Interviewer: Which surface of the target, Ostreolysin A6, does this 73-residue minibinder cover?

The target sequence is: MAYAQWVIIIIHNVGSQDVKIKNLKASWGKLHADGDKDAEVSASNYEGKIVKPDEKLQINACGRSDAAEGTTGTFDLVDPADGDKQVRHFYWDCPWGSKTNTWTVSGSNTKWMIEYSGQNLDSGALGTITVDTLKKGN

The starting binder is: MEAMIKRMSEDQLRMLYMKLKHAPQNPLSQEIIQIVKRFIQEKKEAGGASPNEMSDEASEALIQAILERVRQQ

Computed backbone of the complex, before any changes:
Amino acid sequence: MAYAQWVIIIIHNVGSQDVKIKNLKASWGKLHADGDKDAEVSASNYEGKIVKPDEKLQINACGRSDAAEGTTGTFDLVDPADGDKQVRHFYWDCPWGSKTNTWTVSGSNTKWMIEYSGQNLDSGALGTITVDTLKKGN
Amino acid sequence: MEAMIKRMSEDQLRMLYMKLKHAPQNPLSQEIIQIVKRFIQEKKEAGGASPNEMSDEASEALIQAILERVRQQ
Repeated sequence: MAYAQWVIIIIHNVGSQDVKIKNLKASWGKLHADGDKDAEVSASNYEGKIVKPDEKLQINACGRSDAAEGTTGTFDLVDPADGDKQVRHFYWDCPWGSKTNTWTVSGSNTKWMIEYSGQNLDSGALGTITVDTLKKGN
Repeated sequence: MEAMIKRMSEDQLRMLYMKLKHAPQNPLSQEIIQIVKRFIQEKKEAGGASPNEMSDEASEALIQAILERVRQQ
């Protein structure tokens, strides 16, 4: 089956302050249009996008049909109101060949809460991961 | 319970909403999510803080109590 290695990442800003995406990179595989794994999209389309309160931003990634290749990538969420200081760093890996998946969230910005769920850390597709963000009020 | 949630600030409600989305999903959690979404919208339309808003400490205690009830379903 084509494109058995895939991930969908849905960033949902549930707080009242903007968050920004930067440095999206698909080091293996490709990013693609929603609902169309054959329609590759450029990571540059995401660079610097603001996810406003209540908005969602969706990232779709999959392997390549012409290679034994899964999907691997990274991105940052940053705080545009705080000099683009890192909120968190995200890493995904959905390797070809019935291996286990990886989803890692790092960074320690204490002004922000992040919750995520939906990742499959066994074999198969990484699945649909919901990432909720909230900047804590002061 | 609903009366207590109504006293939460918009930011506190958004925190509860985020926590509930990642808690076990059952009829209770779904009911509370709808209540919280309604109050968030009402606070947005009102344009600010209301009198008698809950302290952050009381809000955290309420959030944990709600999450515990949801987990007990």

Designer: It covers several strands and the adjoining loops, mainly with its second helix. There the target offers hydrophobic Val14, Met113 and Leu134 alongside acidic Asp54, Glu115 and Asp132. Every structure and outcome we discuss is computed, not measured.

Interviewer: The first round pairs K21Y with H22T. Binder Lys21 hydrogen-bonds to target His12 and forms a salt bridge with Asp132, while binder His22 touches the target's Glu115, Tyr116, Ser117, Thr130 and Asp132. How would you describe the impact on binding?

Designer: Strongly negative, most likely. The prediction finds no reliable pose. Both changes remove polar partners of target Asp132, but this round cannot separate their effects.

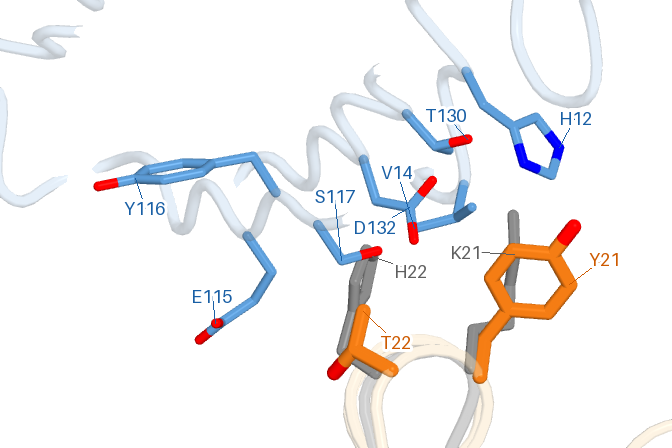
K21Y and H22T, with old side chains in gray, new ones in orange, and target residues including His12, Glu115 and Asp132 in blue. Here and below, any dashes link polar atoms that lie close in one sampled model; only those that persist from model to model count as bonds in the text.

Interviewer: Then sort K21Y alone, replacing that same lysine: stronger binder, weaker binder, or no change?

Designer: A far weaker binder in the prediction, again without a dependable pose. Tyrosine cannot form the salt bridge to target Asp132, and its rigid ring may fit poorly there.

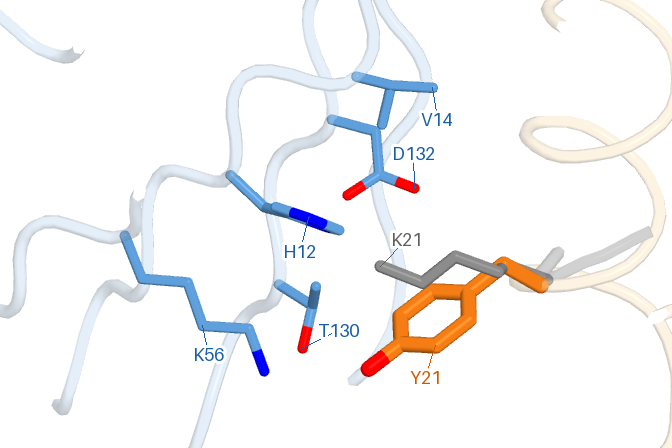
K21Y beside target His12, Val14, Thr130 and Asp132.

Interviewer: N52A changes a binder loop residue with no lasting target contact. Is it favourable or unfavourable?

Designer: Neither; it is predicted to be neutral. Alanine makes no lasting contact either. Binder Asp11 loses its hydrogen bond to target Ser16, apparently at little cost. The starting design remains the incumbent, our best so far.

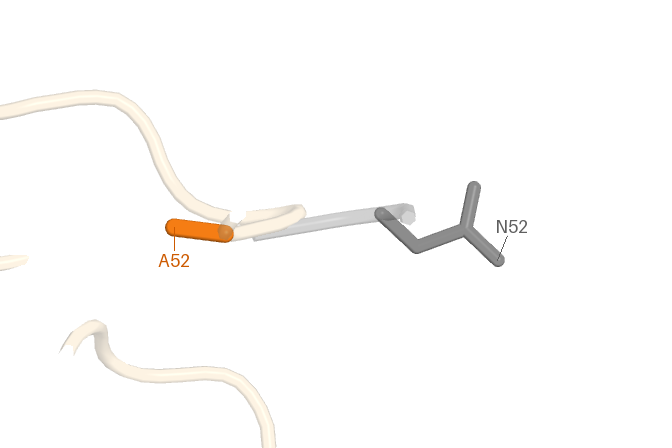
N52A, with the old binder laid onto the new pose and no target residue near enough to draw.

Interviewer: Y17F comes with K21R. Binder Tyr17 rests against target Val14, and Lys21 holds the target's His12 and Asp132. Is this version better than the incumbent?

Designer: Yes, it is predicted to bind better, and both changes carry forward. Phe17 still meets target Val14, and Arg21 keeps the hydrogen bond and salt bridge, though binder Asp11 lets go of target Ser16. Phenylalanine may suit a hydrophobic neighbour, or arginine may pair better with the acid, but neither can be credited alone.

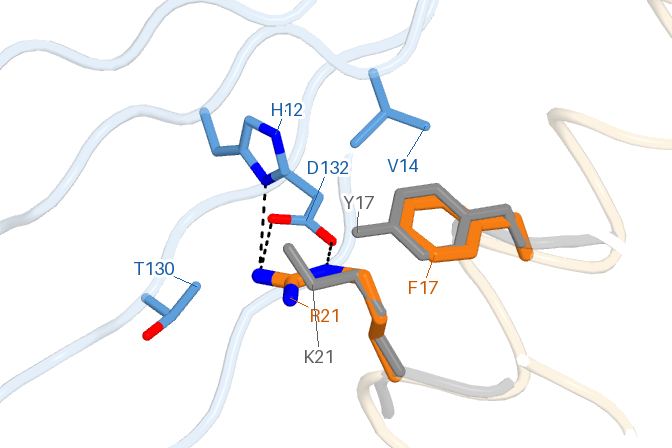
Y17F and K21R beside target His12, Val14 and Asp132.

Interviewer: Arg71, in the binder's fourth helix, has no consistent target partner. Can I order R71K without worrying about losing binding?

Designer: Yes, binding is expected to hold steady, though the change isn't kept. Lys71 also finds no partner. Binder Arg21 loses its hydrogen bond to target His12, which suggests that bond is dispensable.

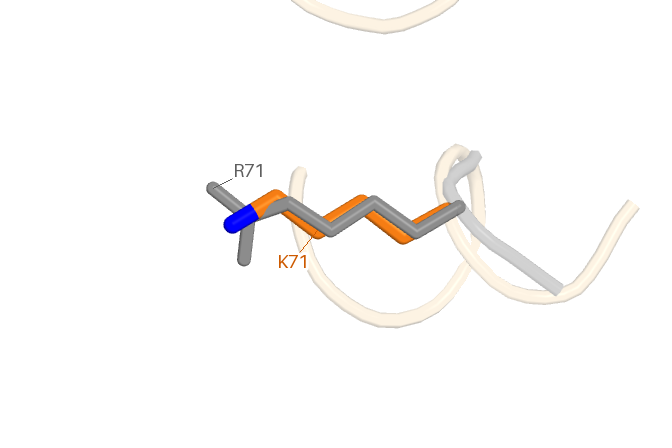
R71K, with no target residue close enough to show.

Interviewer: In the incumbent, Arg21 engages target His12 and Asp132. Does R21M hurt binding?

Designer: Yes, it hurts predicted binding. Methionine only grazes Asp132. It is long and flexible but uncharged, so the missing salt bridge is the likely cause.

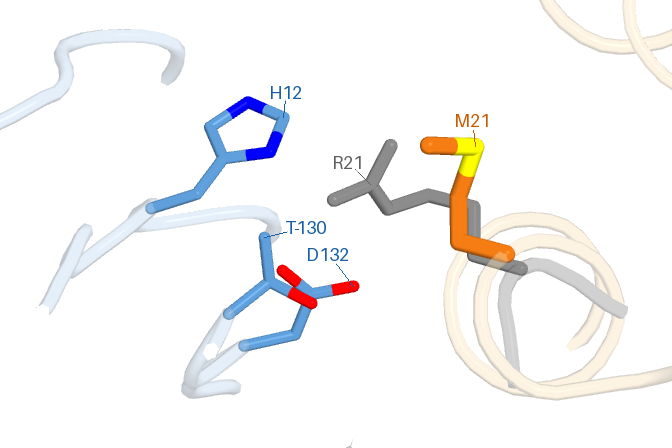
R21M near target His12, Thr130 and Asp132.

Interviewer: R14M comes with H22N. Binder Arg14 hydrogen-bonds to the target backbone at Val14 and Gly15 and pairs with Asp54. Binder His22 has hydrogen bonds to target Ser117 and Asp132. What is the impact?

Designer: Very negative, most likely, as no convincing pose emerges. Methionine cannot reproduce arginine's polar network, and asparagine may not reach histidine's partners. Either or both could be responsible.

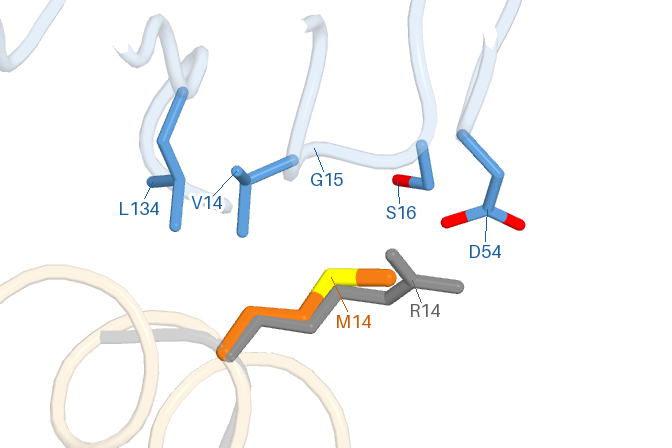
R14M laid onto the earlier design's pose, near target Val14, Gly15 and Asp54.

Interviewer: The incumbent's Asp11 hydrogen-bonds to the backbone of target Gly137. Where does D11Y belong: stronger, weaker, or unchanged?

Designer: Stronger, by prediction, and it becomes the incumbent. Tyr11 lies against the target's Leu134, Lys136, Gly137 and Asn138, while binder Phe17 gains contact with target His12. The broad ring probably covers the end of the target chain as a short aspartate cannot.

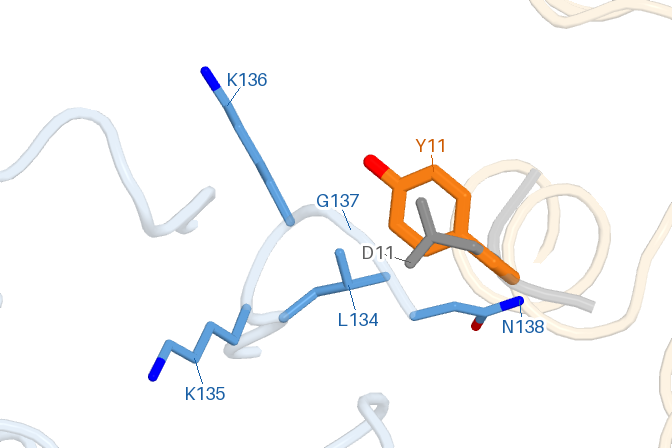
D11Y beside the target stretch from Leu134 to Asn138.

Interviewer: Binder Met18 sits among target Val14, Met113, Glu115, Asp132 and Leu134. Is M18F favourable or unfavourable?

Designer: Favourable in the model, so it joins the incumbent. Phe18 trades target Val14 for Ile114 and keeps the other neighbours. Its flat ring plausibly fits these strands more snugly. The gain comes despite losses elsewhere: binder Tyr11 leaves target Leu134, binder Lys19 loses its salt bridge to target Glu115, and binder Arg21 packs less against target Asp132.

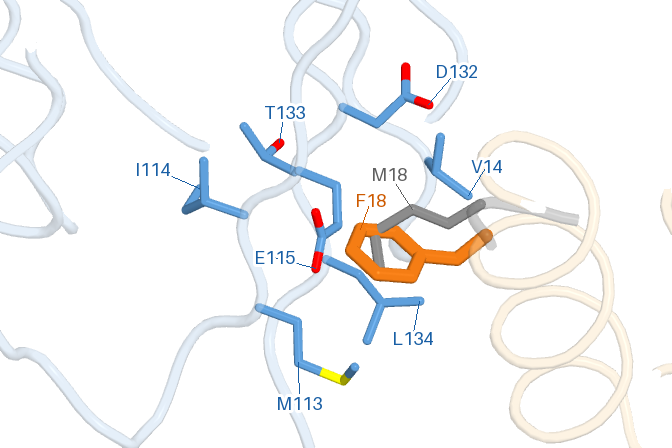
M18F among target Met113, Ile114, Glu115, Asp132 and Leu134.

Interviewer: Binder Tyr11 now rests on target Lys136 and Gly137, hydrogen-bonding to the latter's backbone. Is the Y11R version a better binder?

Designer: No, it is predicted to be poorer. Arg11 touches target Gly137 and Asn138 but lacks the hydrogen bond, and added packing between binder His22 and target Asp132 doesn't compensate. A positive charge may be less welcome than a ring beside target Lys136.

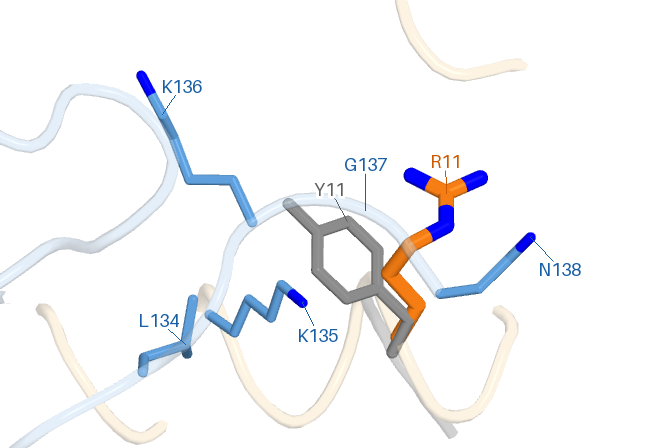
Y11R near target Lys136, Gly137 and Asn138.

Interviewer: R21K restores the binder's original lysine where arginine pairs with target Asp132. Could I order it without losing binding?

Designer: Yes, predicted binding holds level. Lys21 keeps the salt bridge, nestles against Asp132 and hydrogen-bonds to target His12, while binder Phe18 picks up target Thr133. Either positive residue seems to serve in this design. The incumbent keeps arginine.

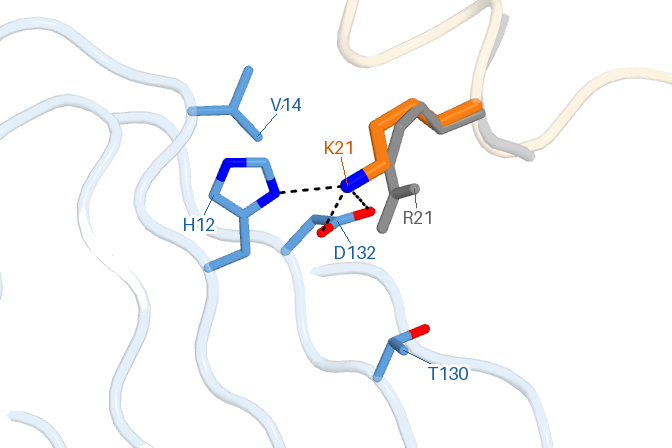
R21K beside target His12, Thr130 and Asp132.

Interviewer: Y11Q and F18R replace the binder ring on target Lys136 and Gly137 and the one over target Met113 and Leu134. Does the pair hurt?

Designer: Yes, it is predicted to hurt badly, leaving no trustworthy pose. Burying arginine against hydrophobic residues could be costly even with acids nearby, but losing the tyrosine may contribute too.

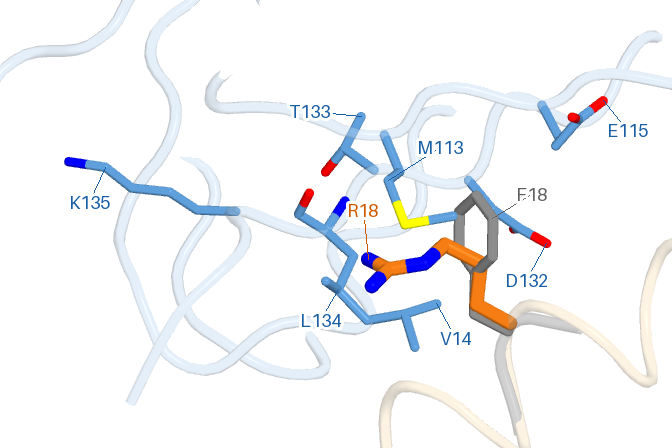
F18R laid onto the earlier design's pose, among target Met113, Glu115, Asp132 and Leu134.

Interviewer: How would you describe R14H with R21K? Binder Arg14 grips the target's loop from Val14 to Ser16 plus Asp54, and binder Arg21 pairs with target Asp132.

Designer: Strongly negative, most likely; the model cannot place the binder with confidence. Since R21K alone looks neutral, suspicion falls on R14H. Histidine is shorter and mostly uncharged, so it probably cannot link the loop and Asp54.

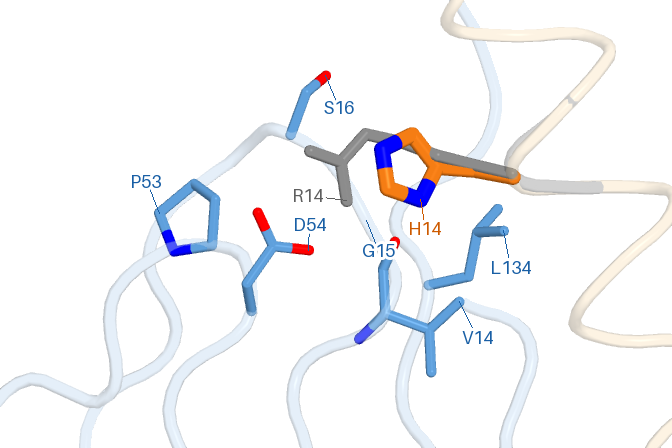
R14H laid onto the earlier design's pose, near target Val14, Gly15, Ser16 and Asp54.

Interviewer: Sort F18I with A46K. Binder Phe18 covers target Met113, Ile114, Glu115, Asp132 and Leu134, while Ala46, in the binder's third helix, has no regular partner. Stronger, weaker, or no change?

Designer: Weaker, as modelled. Ile18 swaps target Ile114 for Thr133, and Lys46 finds no partner. Binder Arg14 loses its hold on target Gly15, although binder Tyr11, Lys19 and His22 gain contacts. Branched isoleucine may seat the helix less well than a flat ring, though its effect isn't isolated.

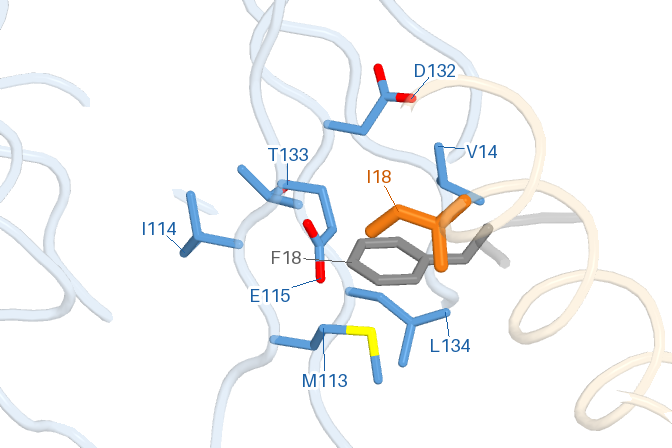
F18I among target Met113, Ile114, Thr133 and Leu134.

Interviewer: R14E replaces the binder arginine that holds the target's loop backbone and Asp54. Is it safe to order?

Designer: No, binding is expected to drop sharply, and no credible pose remains. Glutamate cannot donate those backbone hydrogen bonds, and it probably repels Asp54.

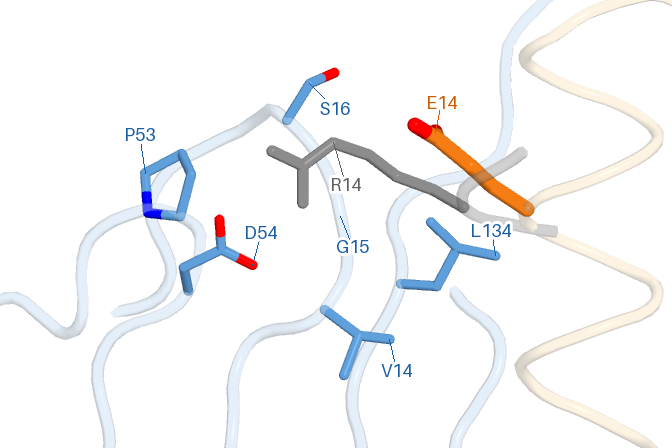
R14E near target Val14, Gly15 and Asp54.

Interviewer: Does R14S hurt, with a small polar residue taking over from arginine at that loop and acid?

Designer: Yes, predicted binding suffers severely, with no settled pose. Serine is neutral, so repulsion cannot be the whole story at this position. It likely lacks both the reach and the positive charge.

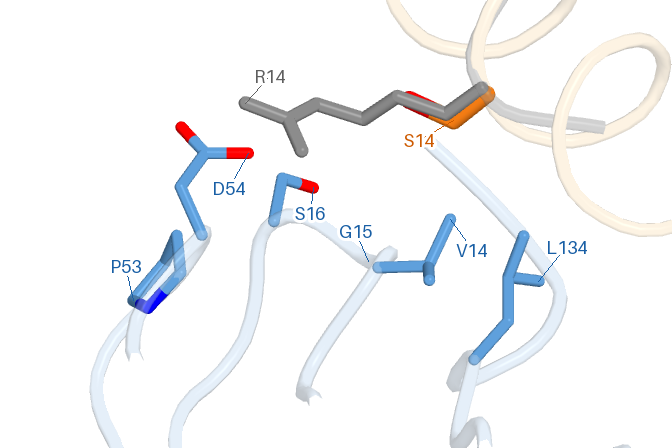
R14S laid onto the earlier design's pose, beside target Gly15, Ser16 and Asp54.

Interviewer: R14Y offers the arginine's same partners a large aromatic side chain. Favourable or unfavourable?

Designer: Highly unfavourable in the prediction, and the binder's placement is uncertain. Bulk and a hydroxyl apparently cannot replace arginine's charged, hydrogen-donating tip.

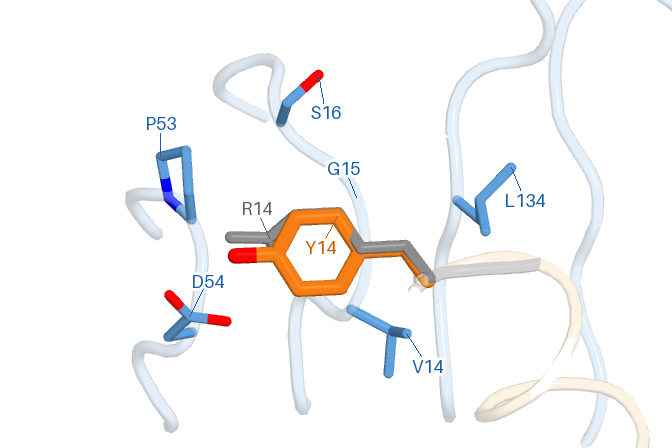
R14Y laid onto the earlier design's pose, near target Val14, Pro53 and Asp54.

Interviewer: The incumbent's His22 leans on target Glu115 and Tyr116 and hydrogen-bonds to Asp132. Is the H22K version better?

Designer: No, they are predicted to be on par, so histidine stays. Lys22 forms a salt bridge with target Glu115 and a hydrogen bond to the backbone of Tyr116, while binder Phe18 adds target Thr133. These contacts probably offset the lost bond to Asp132.

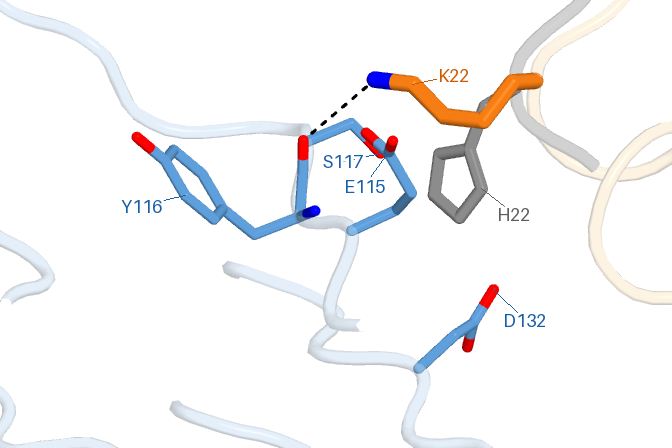
H22K beside target Glu115, Tyr116, Ser117 and Asp132.

Interviewer: Which design comes out best overall?

Designer: The one carrying D11Y, Y17F, M18F and K21R. It is predicted to bind far better than the start, with a confidently modelled interface.

Its sequence is: MEAMIKRMSEYQLRMLFFKLRHAPQNPLSQEIIQIVKRFIQEKKEAGGASPNEMSDEASEALIQAILERVRQQ

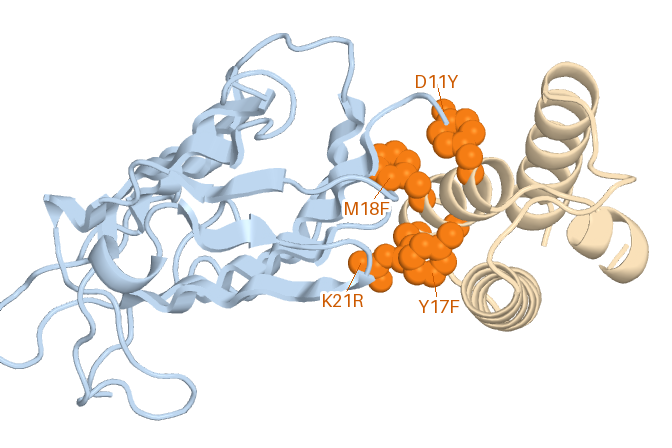
The whole final complex, with the target pale blue, the binder pale orange and side chains that differ from the start as orange spheres.

Interviewer: So what does this target want from a binder?

Designer: The predictions favour a helix combining positive anchors with aromatic packing. Binder position 14 wants arginine, linking target Asp54 to the backbone of Val14 and Gly15. Position 21 wants arginine or lysine facing target Asp132. Phenylalanine at 18 suits the strands around target Met113 and Leu134, and tyrosine at 11 suits target Lys136 and Gly137.

Phenylalanine at 17 fits against target His12 and Val14, though its own benefit is never isolated, and position 22 accepts histidine or lysine near target Glu115. Binder Met15 and Lys44 meet target Met113 and Asp54 respectively, but no round varies them.

The predictions argue against replacing binder Arg14, removing the charge at 21, or giving up the rings at 11 and 18, and they show little to gain from the changes away from the interface.